Shaping a nanobody against a Rhizobiaceae metallophosphoesterase

A tyrosine on a helix sits amid this site, with acidic and greasy side chains around it. The target is a metallophosphoesterase from Rhizobiaceae, and the binder is a nanobody. Every structure and outcome here is a computer prediction of binding, and none is measured.

Target sequence: MREEHVFAIGDVHGRADLLGPLLATIEDRAAEMEVDFSVVFLGDIIDHGPCSKVALDLVEETLVRTPGSKLILGNHDWFPLRILHELTGSDQDLALDYWISEIGGWATLLSYDFDPETFSVRDLERHFPTSHLDIFRTAANYVELPRHILVHAGLAPDVPLAQQTSRDLMWIREPFLSTPFDFGKVVVHGHSVTRSLRCEIATHRTGIDTGAYETNKLSAIHIKPDGSAAFLQTNSMITCIVEEVDPVYI

Starting nanobody: QVQLVESGGGLVQPGGSLRLSCAASGFTPGLGLDGWYRQAPGKQRELVARFRRGRRSIYADSVKGRFTISGDNAKNTVYLQMNSLKPEDTAVYYCNALAFDLPDLGNYDDYWGQGTQVTVSS

Co-folded model of the target and the binder:
């Protein structure tokens, strides 16, 4: 197995203003250490926050320019694909309305200079950038490392990785969060915001969603070839700084 | 349990106005997208209007320009203002809400009120 440095990034939710500085710090850190590296985005790049389009531009650039980098599909990232490719007729219209009105899609559309008040399924089909949809279409469901499993939400306990459903991979909270099942590797996940607003280490999992769109704390875990990890976190609404921070053991 | 309660129906002369209210109580995850439907005797239930939070409301062609749907989030209530009423508007009016299965937005349940009678006659 190839040894490599991997940086996994928690839920972005349109905070391109945090993602940009975090990616720059990751690049500087890897250059200072004189190592090759890859970036794994844990998903939920869009919705809620103000700059989903630019966040996806940064993800696209990283996937092209940093070999081995991956996007893991988050539950929010899936909505445009589902509406366009898995639903038909009036179900598309109803799902689009719900995404825009109730679960954060309004801000995503604004970031593309679309009008959320009138945006239709036909507009999604015709005007949403194909390159951004392709990032979601080709996204991974998980990334397996020698000592870690990277996933958006988590894994169902007592289910082999190969048998995990996409529903659980993108949406699970309980019983995954509270049940210390031994998956054979540490599960690194987003989706569920940590209570401490720091990355949290439990016996079976490491949570790195620190609620960026509300807290200005976008987190990354630096997984080193020896299996050890360090944590990076943004801080600030005006001047974004990136710090190495300690996790909380729970 | 989610409950929807309509009010404001009644008898009115042609050209008159009525304001229907739908109050929601209870909660279920994924609840949203409120609407008004109507059913005249011997006919199928049809959409009258759908309220979309922040977005332009949807209206049946037969009521455009005469009916207005609006919402009051603080009161958990949706209203249907019906102006220039015609005999063909006579029906039982039902409010509706959809509850989406968030992991599967193509899957949702309907919630319905008991209905309120609107009769337009001289």
């Amino acid at each position: 197995m190839r040894e490599e440095h991997v940086f996994a990034i928690g839920d972005v939710h349109g905070r391109a203003d945090l993602l940009g500085p975090l990616l720059a710090t990751i690049e500087d850190r890897a250059a200072e250490m004189e190592v090759d590296f890859s970036v794994v985005f844990l998903g939920d790049i869009i919705d809620h926050g103000p700059c989903s389009k630019v966040a996806l531009d940064l993800v696209e650039e990283t996937l092209v320019r940093t070999p081995g980098s991956k996007l893991i599909l988050g539950n929010h990232d899936w909505f445009p694909l589902r509406i366009l490719h898995e639903l038909t007729g009036s179900d598309q219209d109803l799902a689009l309305d719900y995404w825009i009105s109730e679960i954060g899609g309004w801000a995503t559309l604004l970031s593309y200079d679309f009008d959320p008040e009138t945006f239709s399924v036909r507009d999604l089909e015709r005007h949403f950038p194909t390159s951004h949809l392709d990032i979601f279409r080709t996204a991974a469901n998980y990334v397996e490392l020698p000592r870690h499993i990277l996933v958006h939400a988590g894994l169902a306990p007592d289910v082999p990785l190969a048998q995990q459903t996409s529903r659980d991979l993108m949406w699970i909270r309980e019983p995954f969060l509270s049940t210390p099942f031994d998956f054979g590797k540490v599960v690194v996940h987003g989706h569920s915001v940590t209570r401490s607003l720091r990355c949290e280490i439990a016996t079976h999992r490491t949570g790195i969603d620190t609620g960026a769109y509300e807290t200005n704390k976008l987190s990354a875990i630096h997984i080193k070839p020896d299996g050890s990890a360090a944590f990076l976190q943004t801080n600030s609404m005006i001047t974004c700084i990136v710090e190495e921070v300690d996790p909380v053991y729970i | 349990q989610v409950q929807l309660v309509e009010s404001g129906g009644g008898l009115v002369q042609p050209g008159g106005s009525l304001r229907l209210s739908c109050a929601a109580s209870g909660f279920t995850p994924g609840l949203g997208l409120d609407g008004w439907y109507r059913q005249a005797p011997g006919k199928q239930r049809e959409l009258v209007a759908r309220f979309r939070r922040g977005r332009r409301s949807i209206y049946a062609d037969s009521v455009k320009g005469r009916f207005t749907i609006s919402g009051d989030n603080a009161k958990n209530t949706v209203y249907l203002q019906m102006n220039s009423l015609k005999p063909e508007d006579t029906a039982v009016y039902y409010c509706n809400a959809l509850a989406f299965d968030l992991p599967d937005l193509g899957n949702y349940d309907d919630y319905w009120g008991q209905g309120t009678q609107v009769t337009v006659s001289s």

Numbering runs sequentially along each chain, with no antibody scheme. At the start, the binder's CDR1 and CDR3 loops meet at that tyrosine, the target's Y98, while arginines in CDR2 pair with the target's D97 and E102. Each trial edits the binder and is compared with the baseline, the best design so far.

Does G106D compromise predicted binding? Yes, it does, and the baseline stays. This CDR3 glycine only grazes the target's L87 and D91, and the variant has no reliable pose. An aspartate there may be repelled by D91, or the loop may need glycine's flexibility.

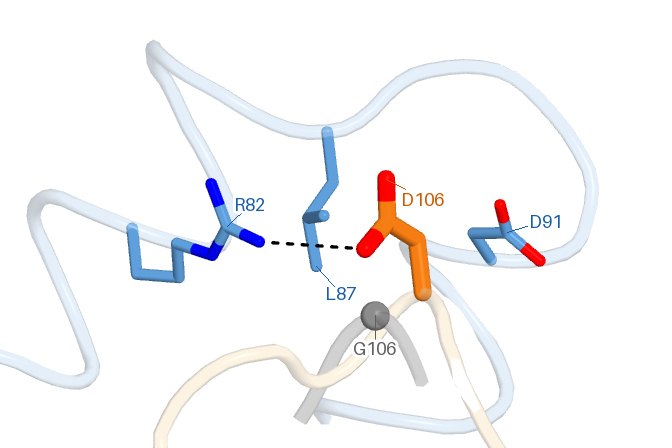
G106D near the target's R82, L87 and D91, with the old side chain gray, the new one orange and target residues blue. Only one of the repeated predictions is pictured each time, with dashes for its possible hydrogen bonds; the description keeps to bonds found in a majority of the models.

Is predicted binding gained or reduced with D101K/G106L? Greatly reduced, with no dependable pose. In CDR3, the binder's D101 forms a salt bridge with the target's R167, so lysine would put like charges together. The pair also replaces the binder's G106, so either edit could be responsible.

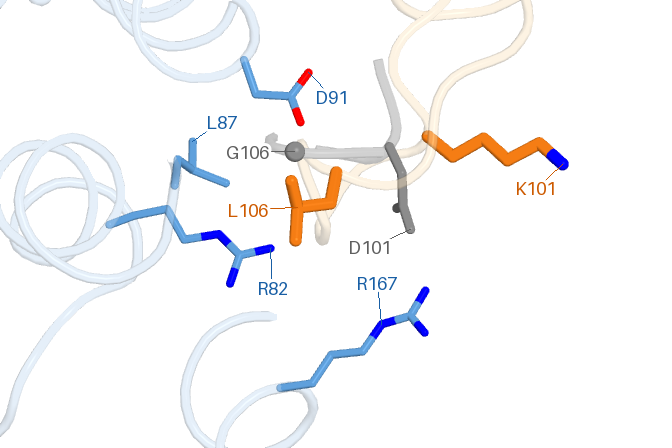
D101K/G106L with the target's R82, L87, D91 and R167.

Verdict on G32M/R53K? Strongly beneficial in the prediction, and the pair becomes the baseline. In CDR1, glycine hardly reaches the target, whereas methionine lies against its D97, Y98 and E102. In CDR2, lysine keeps arginine's backbone hydrogen bond to the target's S101 and salt bridge with E102, and also packs against both. The binder's L33 and R55 each give up some packing. A snugger fit plausibly explains the gain, though neither edit can claim it alone.

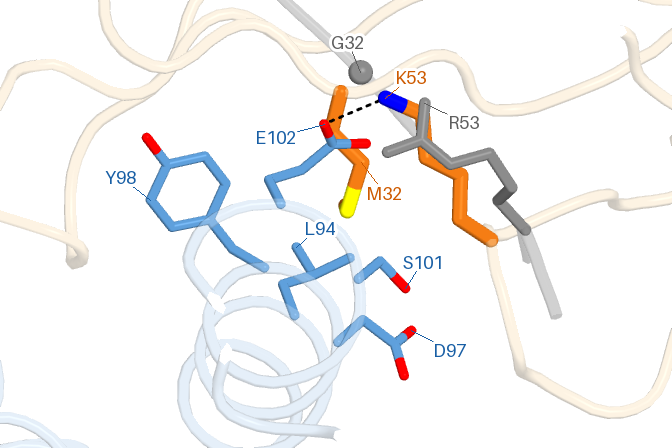
G32M/R53K with the target's D97, Y98, S101 and E102.

Does R52N/G54Y compromise modelled binding? Yes, severely, and no trustworthy pose emerges. In CDR2, the binder's R52 rests on the target's D97 and forms a salt bridge with it, while G54 skims the target's W106, P116 and E117. Asparagine is short and uncharged and tyrosine adds bulk, but their effects cannot be separated here.

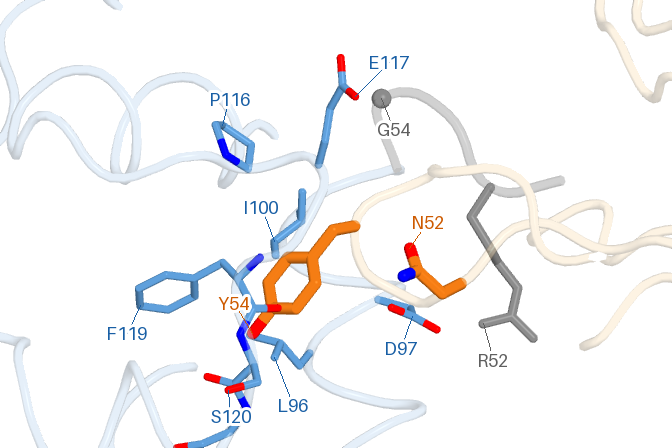
R52N/G54Y laid onto the earlier design's pose, near the target's D97, I100, P116 and E117.

Is computed binding gained or reduced with P103G? Gained, and the edit is carried forward. This CDR3 proline packs against the target's W78 and R167, which glycine only brushes, so the lost packing does not explain the gain. Removing proline's ring frees the backbone and exposes an amide hydrogen, which may let the loop settle better.

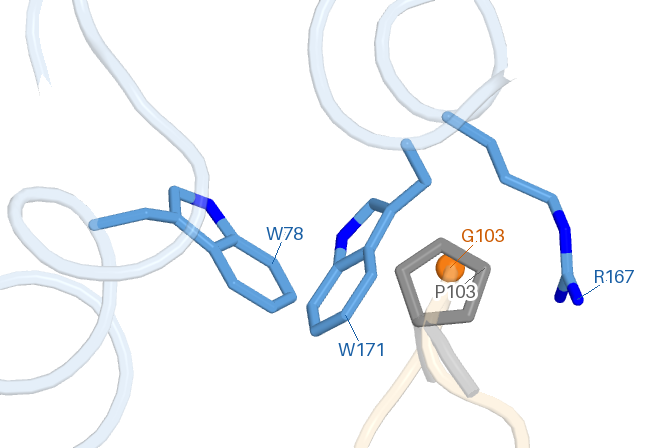
P103G beside the target's W78, R167 and W171.

Verdict on G54S/L98I? Detrimental to predicted binding, so both are dropped. Serine reaches the target's W106, and isoleucine in CDR3 touches the target's L94 just as leucine does. Further along that loop, the binder's L105 picks up the target's L87, but its L102 loses the target's Y98. That shift may account for the cost.

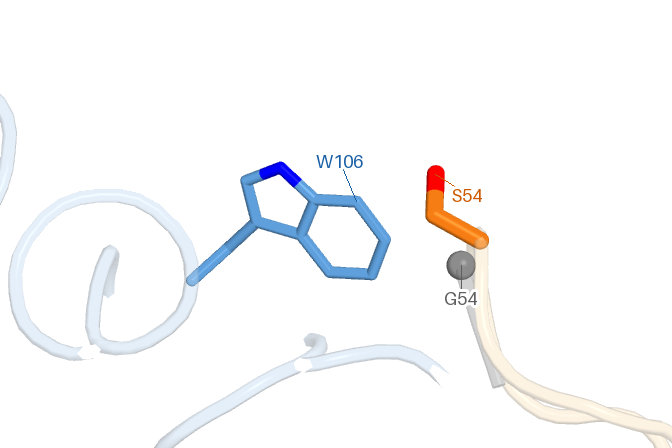
G54S beside the target's W106.

Does L33R/R52F compromise expected binding? Yes, heavily, leaving no credible pose. The binder's L33, in CDR1, by now scarcely touches the target's E102, while R52 still pairs with the target's D97. Both replacements are bulky and might crowd the neighbouring loops, but without a pose this is conjecture.

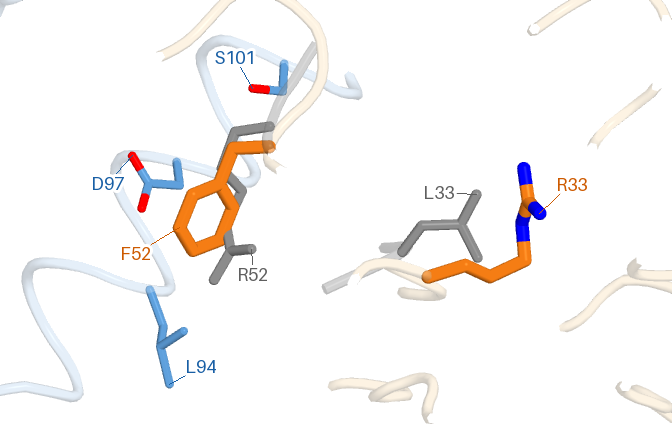
L33R/R52F near the target's L94, D97 and S101.

Is predicted binding gained or reduced with K53Y/G54D? Sharply reduced. Tyrosine retains only a faint touch on the target's S101, and aspartate finds no lasting partner. The binder's R55 loses its hold on the target's D97, I100 and P116, and its R56 takes over the salt bridge with D97. CDR2 appears to shift, perhaps because the pair removes a positive charge and adds a negative one beside an acidic surface.

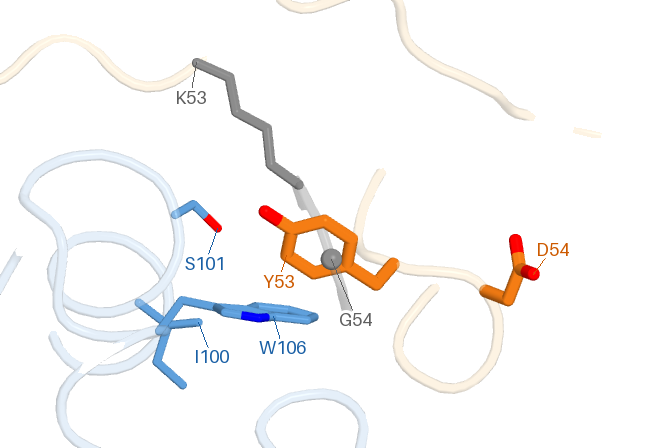
K53Y/G54D with the old binder laid onto the new pose, near the target's I100, S101 and W106.

Verdict on R52I? Neutral in the model, so arginine stays. Isoleucine still packs against the target's D97 but cannot form the salt bridge, and the binder's K53 loses some packing on the target's E102. That bridge therefore looks dispensable, and lost charge at position 52 is unlikely by itself to explain the earlier setbacks.

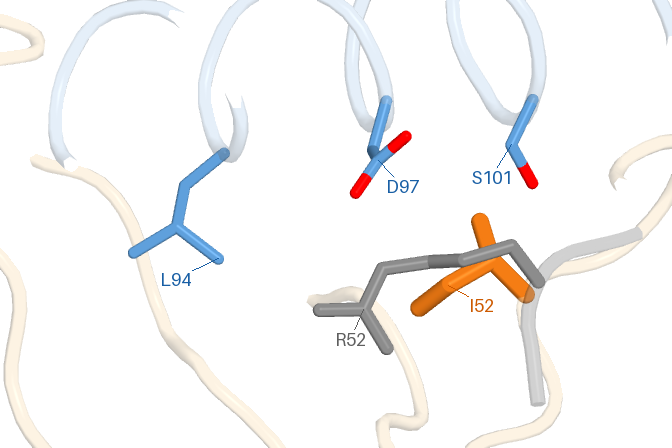
R52I near the target's L94, D97 and S101.

Does G54L compromise predicted binding? No, it roughly matches the baseline, which is kept. Leucine trades glycine's glancing contact with the target's P116 and E117 for packing on its W106. There seems to be room for a side chain here, although merely touching the tryptophan brings no clear gain.

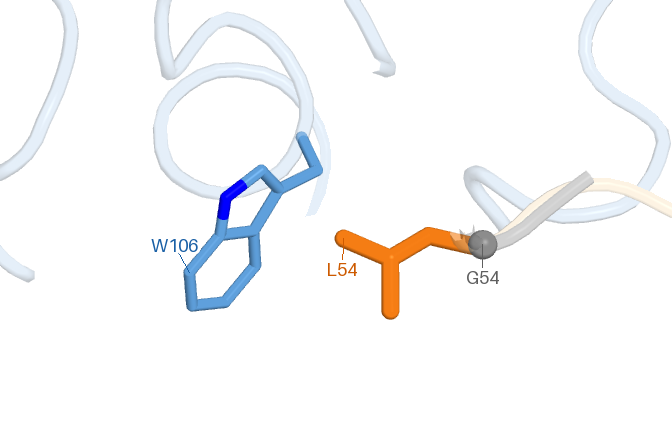
G54L beside the target's W106.

Is modelled binding gained or reduced with M32N/R52F? Much reduced, and the binder cannot be placed reliably. Short, polar asparagine is a poor substitute for methionine lying across the target's D97, Y98 and E102. Yet phenylalanine again replaces the arginine facing D97, so the loss cannot be pinned on position 32.

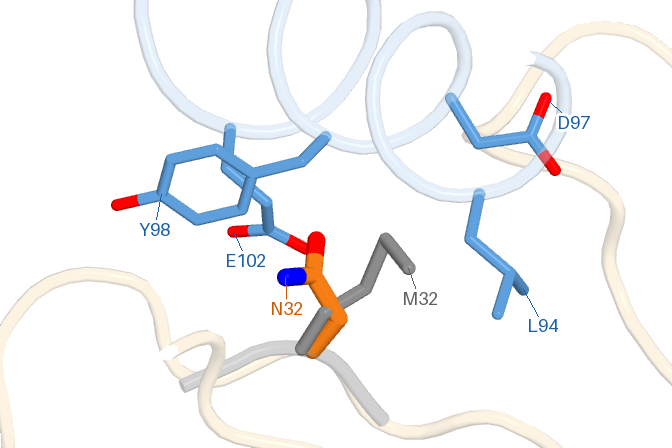
M32N laid onto the earlier design's pose, with the target's D97, Y98 and E102.

Verdict on R56Y? Detrimental, the prediction says, and it is not kept. In CDR2, R56 makes a backbone-to-backbone hydrogen bond with the target's E117, whereas tyrosine hardly meets that residue. The binder's K53 also loses packing on the target's E102. A side chain can apparently influence a backbone contact, perhaps here through attraction to the nearby acid.

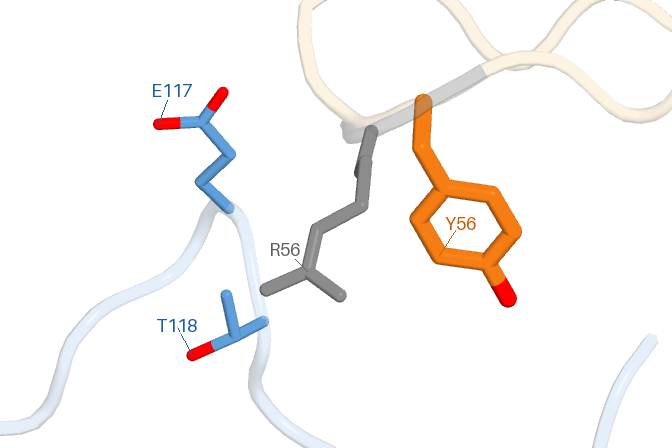
R56Y beside the target's E117 and T118.

Does G54Y/D110N compromise computed binding? No, it is an improvement and becomes the baseline. Tyrosine packs against the target's W106 and makes a backbone-to-backbone hydrogen bond with its E117. Position 110 in CDR3 has no stable target contact before or after. At the target's R82, the binder's L102 gains a backbone hydrogen bond as its D104 loses a salt bridge, and the binder's L105 leaves the target's W78. The aromatic contact is an appealing explanation, but removing a negative charge may also help.

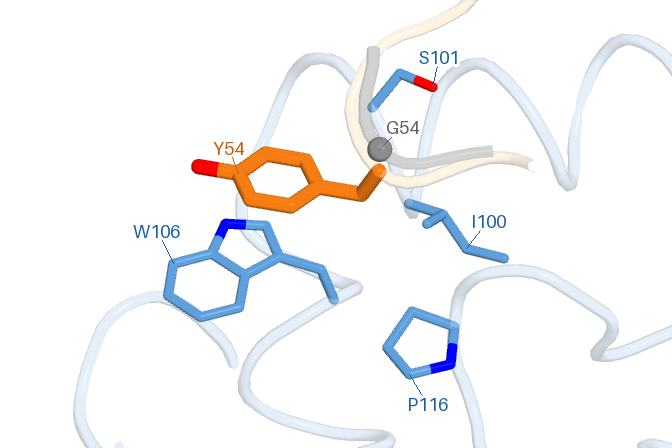
G54Y with the target's I100, S101, W106 and P116.

Is predicted binding gained or reduced with K53Y? Neither; it is about the same, and lysine stays. Tyrosine keeps the backbone hydrogen bond and packing at the target's S101 while giving up the contacts with its E102, salt bridge included. This casts suspicion on G54D in the earlier pair, although the baseline has changed since then.

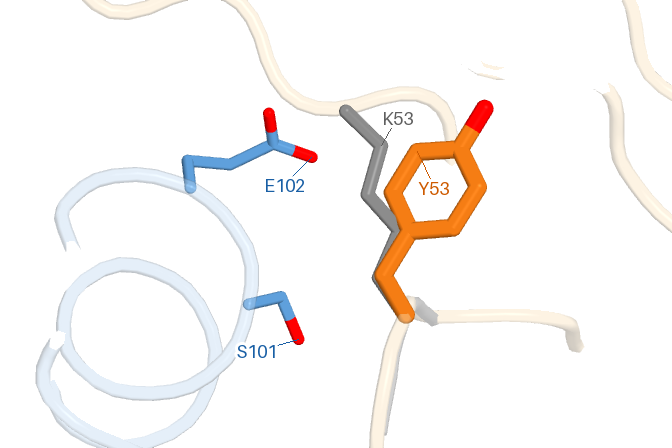
K53Y beside the target's S101 and E102.

Verdict on L102E/L105I? Neutral as modelled, so the baseline holds. In CDR3, glutamate keeps leucine's packing on the target's Y98 and W171 and adds a hydrogen bond to Y98. Isoleucine keeps the target's F79, R82 and A95 and also reaches Y98. The binder's D104 regains its salt bridge with R82, but positions 102 and 103 lose their backbone bonds to it. The gains and losses may simply cancel.

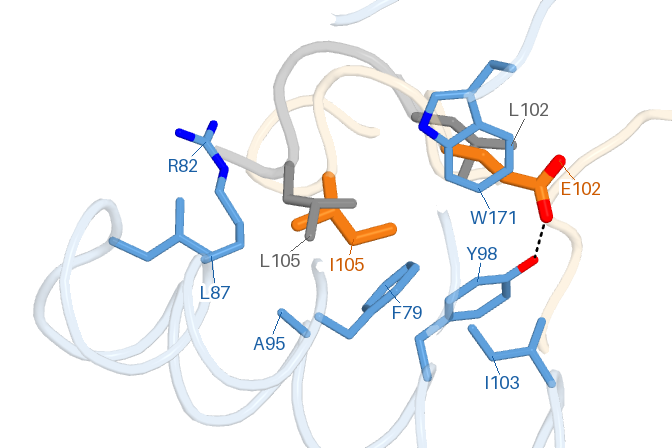
L102E/L105I with the target's F79, R82, A95, Y98 and W171.

Does L33I/R55W compromise predicted binding? Yes, by a wide margin. Isoleucine has no lasting target contact, little different from the leucine it replaces. The binder's R55 forms a salt bridge with the target's D97, packs on I100 and hydrogen-bonds to the backbone of P116 and F119. Tryptophan instead lies against the target's W106, L110 and P116, and the binder's M32 and R52 lose their packing on D97. Losing arginine's network is the likelier cause, though it is not tested alone.

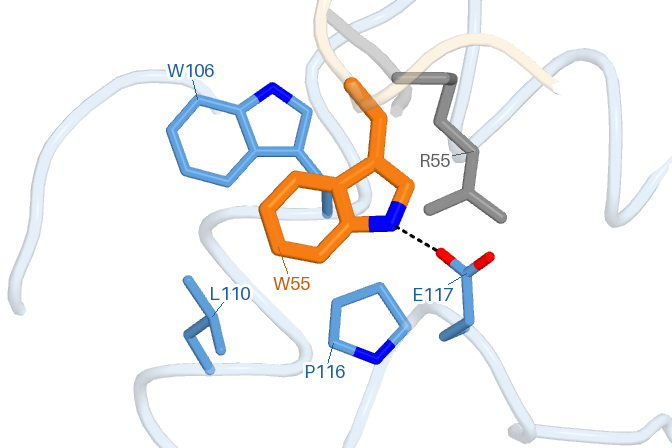
L33I/R55W at position 55, with the old binder laid onto the new pose, near the target's W106, L110, P116 and E117.

The best design overall carries G32M/R53K, P103G and G54Y/D110N. Its predicted binding is far better than that of the starting nanobody, and its modelled interface is confident.

Final nanobody: QVQLVESGGGLVQPGGSLRLSCAASGFTPGLMLDGWYRQAPGKQRELVARFRKYRRSIYADSVKGRFTISGDNAKNTVYLQMNSLKPEDTAVYYCNALAFDLGDLGNYDNYWGQGTQVTVSS

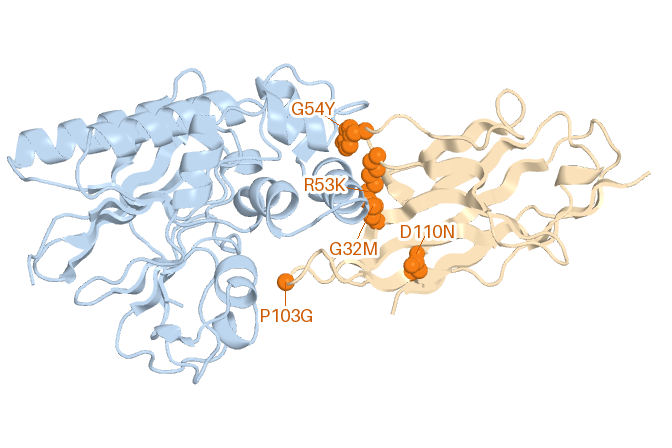
The whole final complex, with the target pale blue, the binder pale orange and the side chains that differ from the start as orange spheres.

The predictions favor a binder that covers the helix bearing the target's D97 and Y98 and grips the loop around its E117. In CDR1, that means a long, nonpolar methionine at 32. In CDR2, it means arginine at 55 to link the target's D97 with that loop, arginine at 56, and tyrosine at 54 against the target's W106, though of these only 56 is tested alone. Positions 52 and 53 are more forgiving, and each can give up its salt bridge when isoleucine or tyrosine, respectively, preserves the local packing.

In CDR3, the favored design keeps the binder's L98, F100, L102, L105 and Y108 over the target's F79, L94, A95, Y98 and W171. It has glycine at 103, whose backbone bonds to the target's R82, and aspartate at 101 facing the target's R167. The predictions argue against aspartate at binder position 106 and tyrosine at 56. From paired edits only, they also caution against phenylalanine or asparagine at 52, asparagine at 32, an acid at 54, tryptophan at 55 and lysine at 101.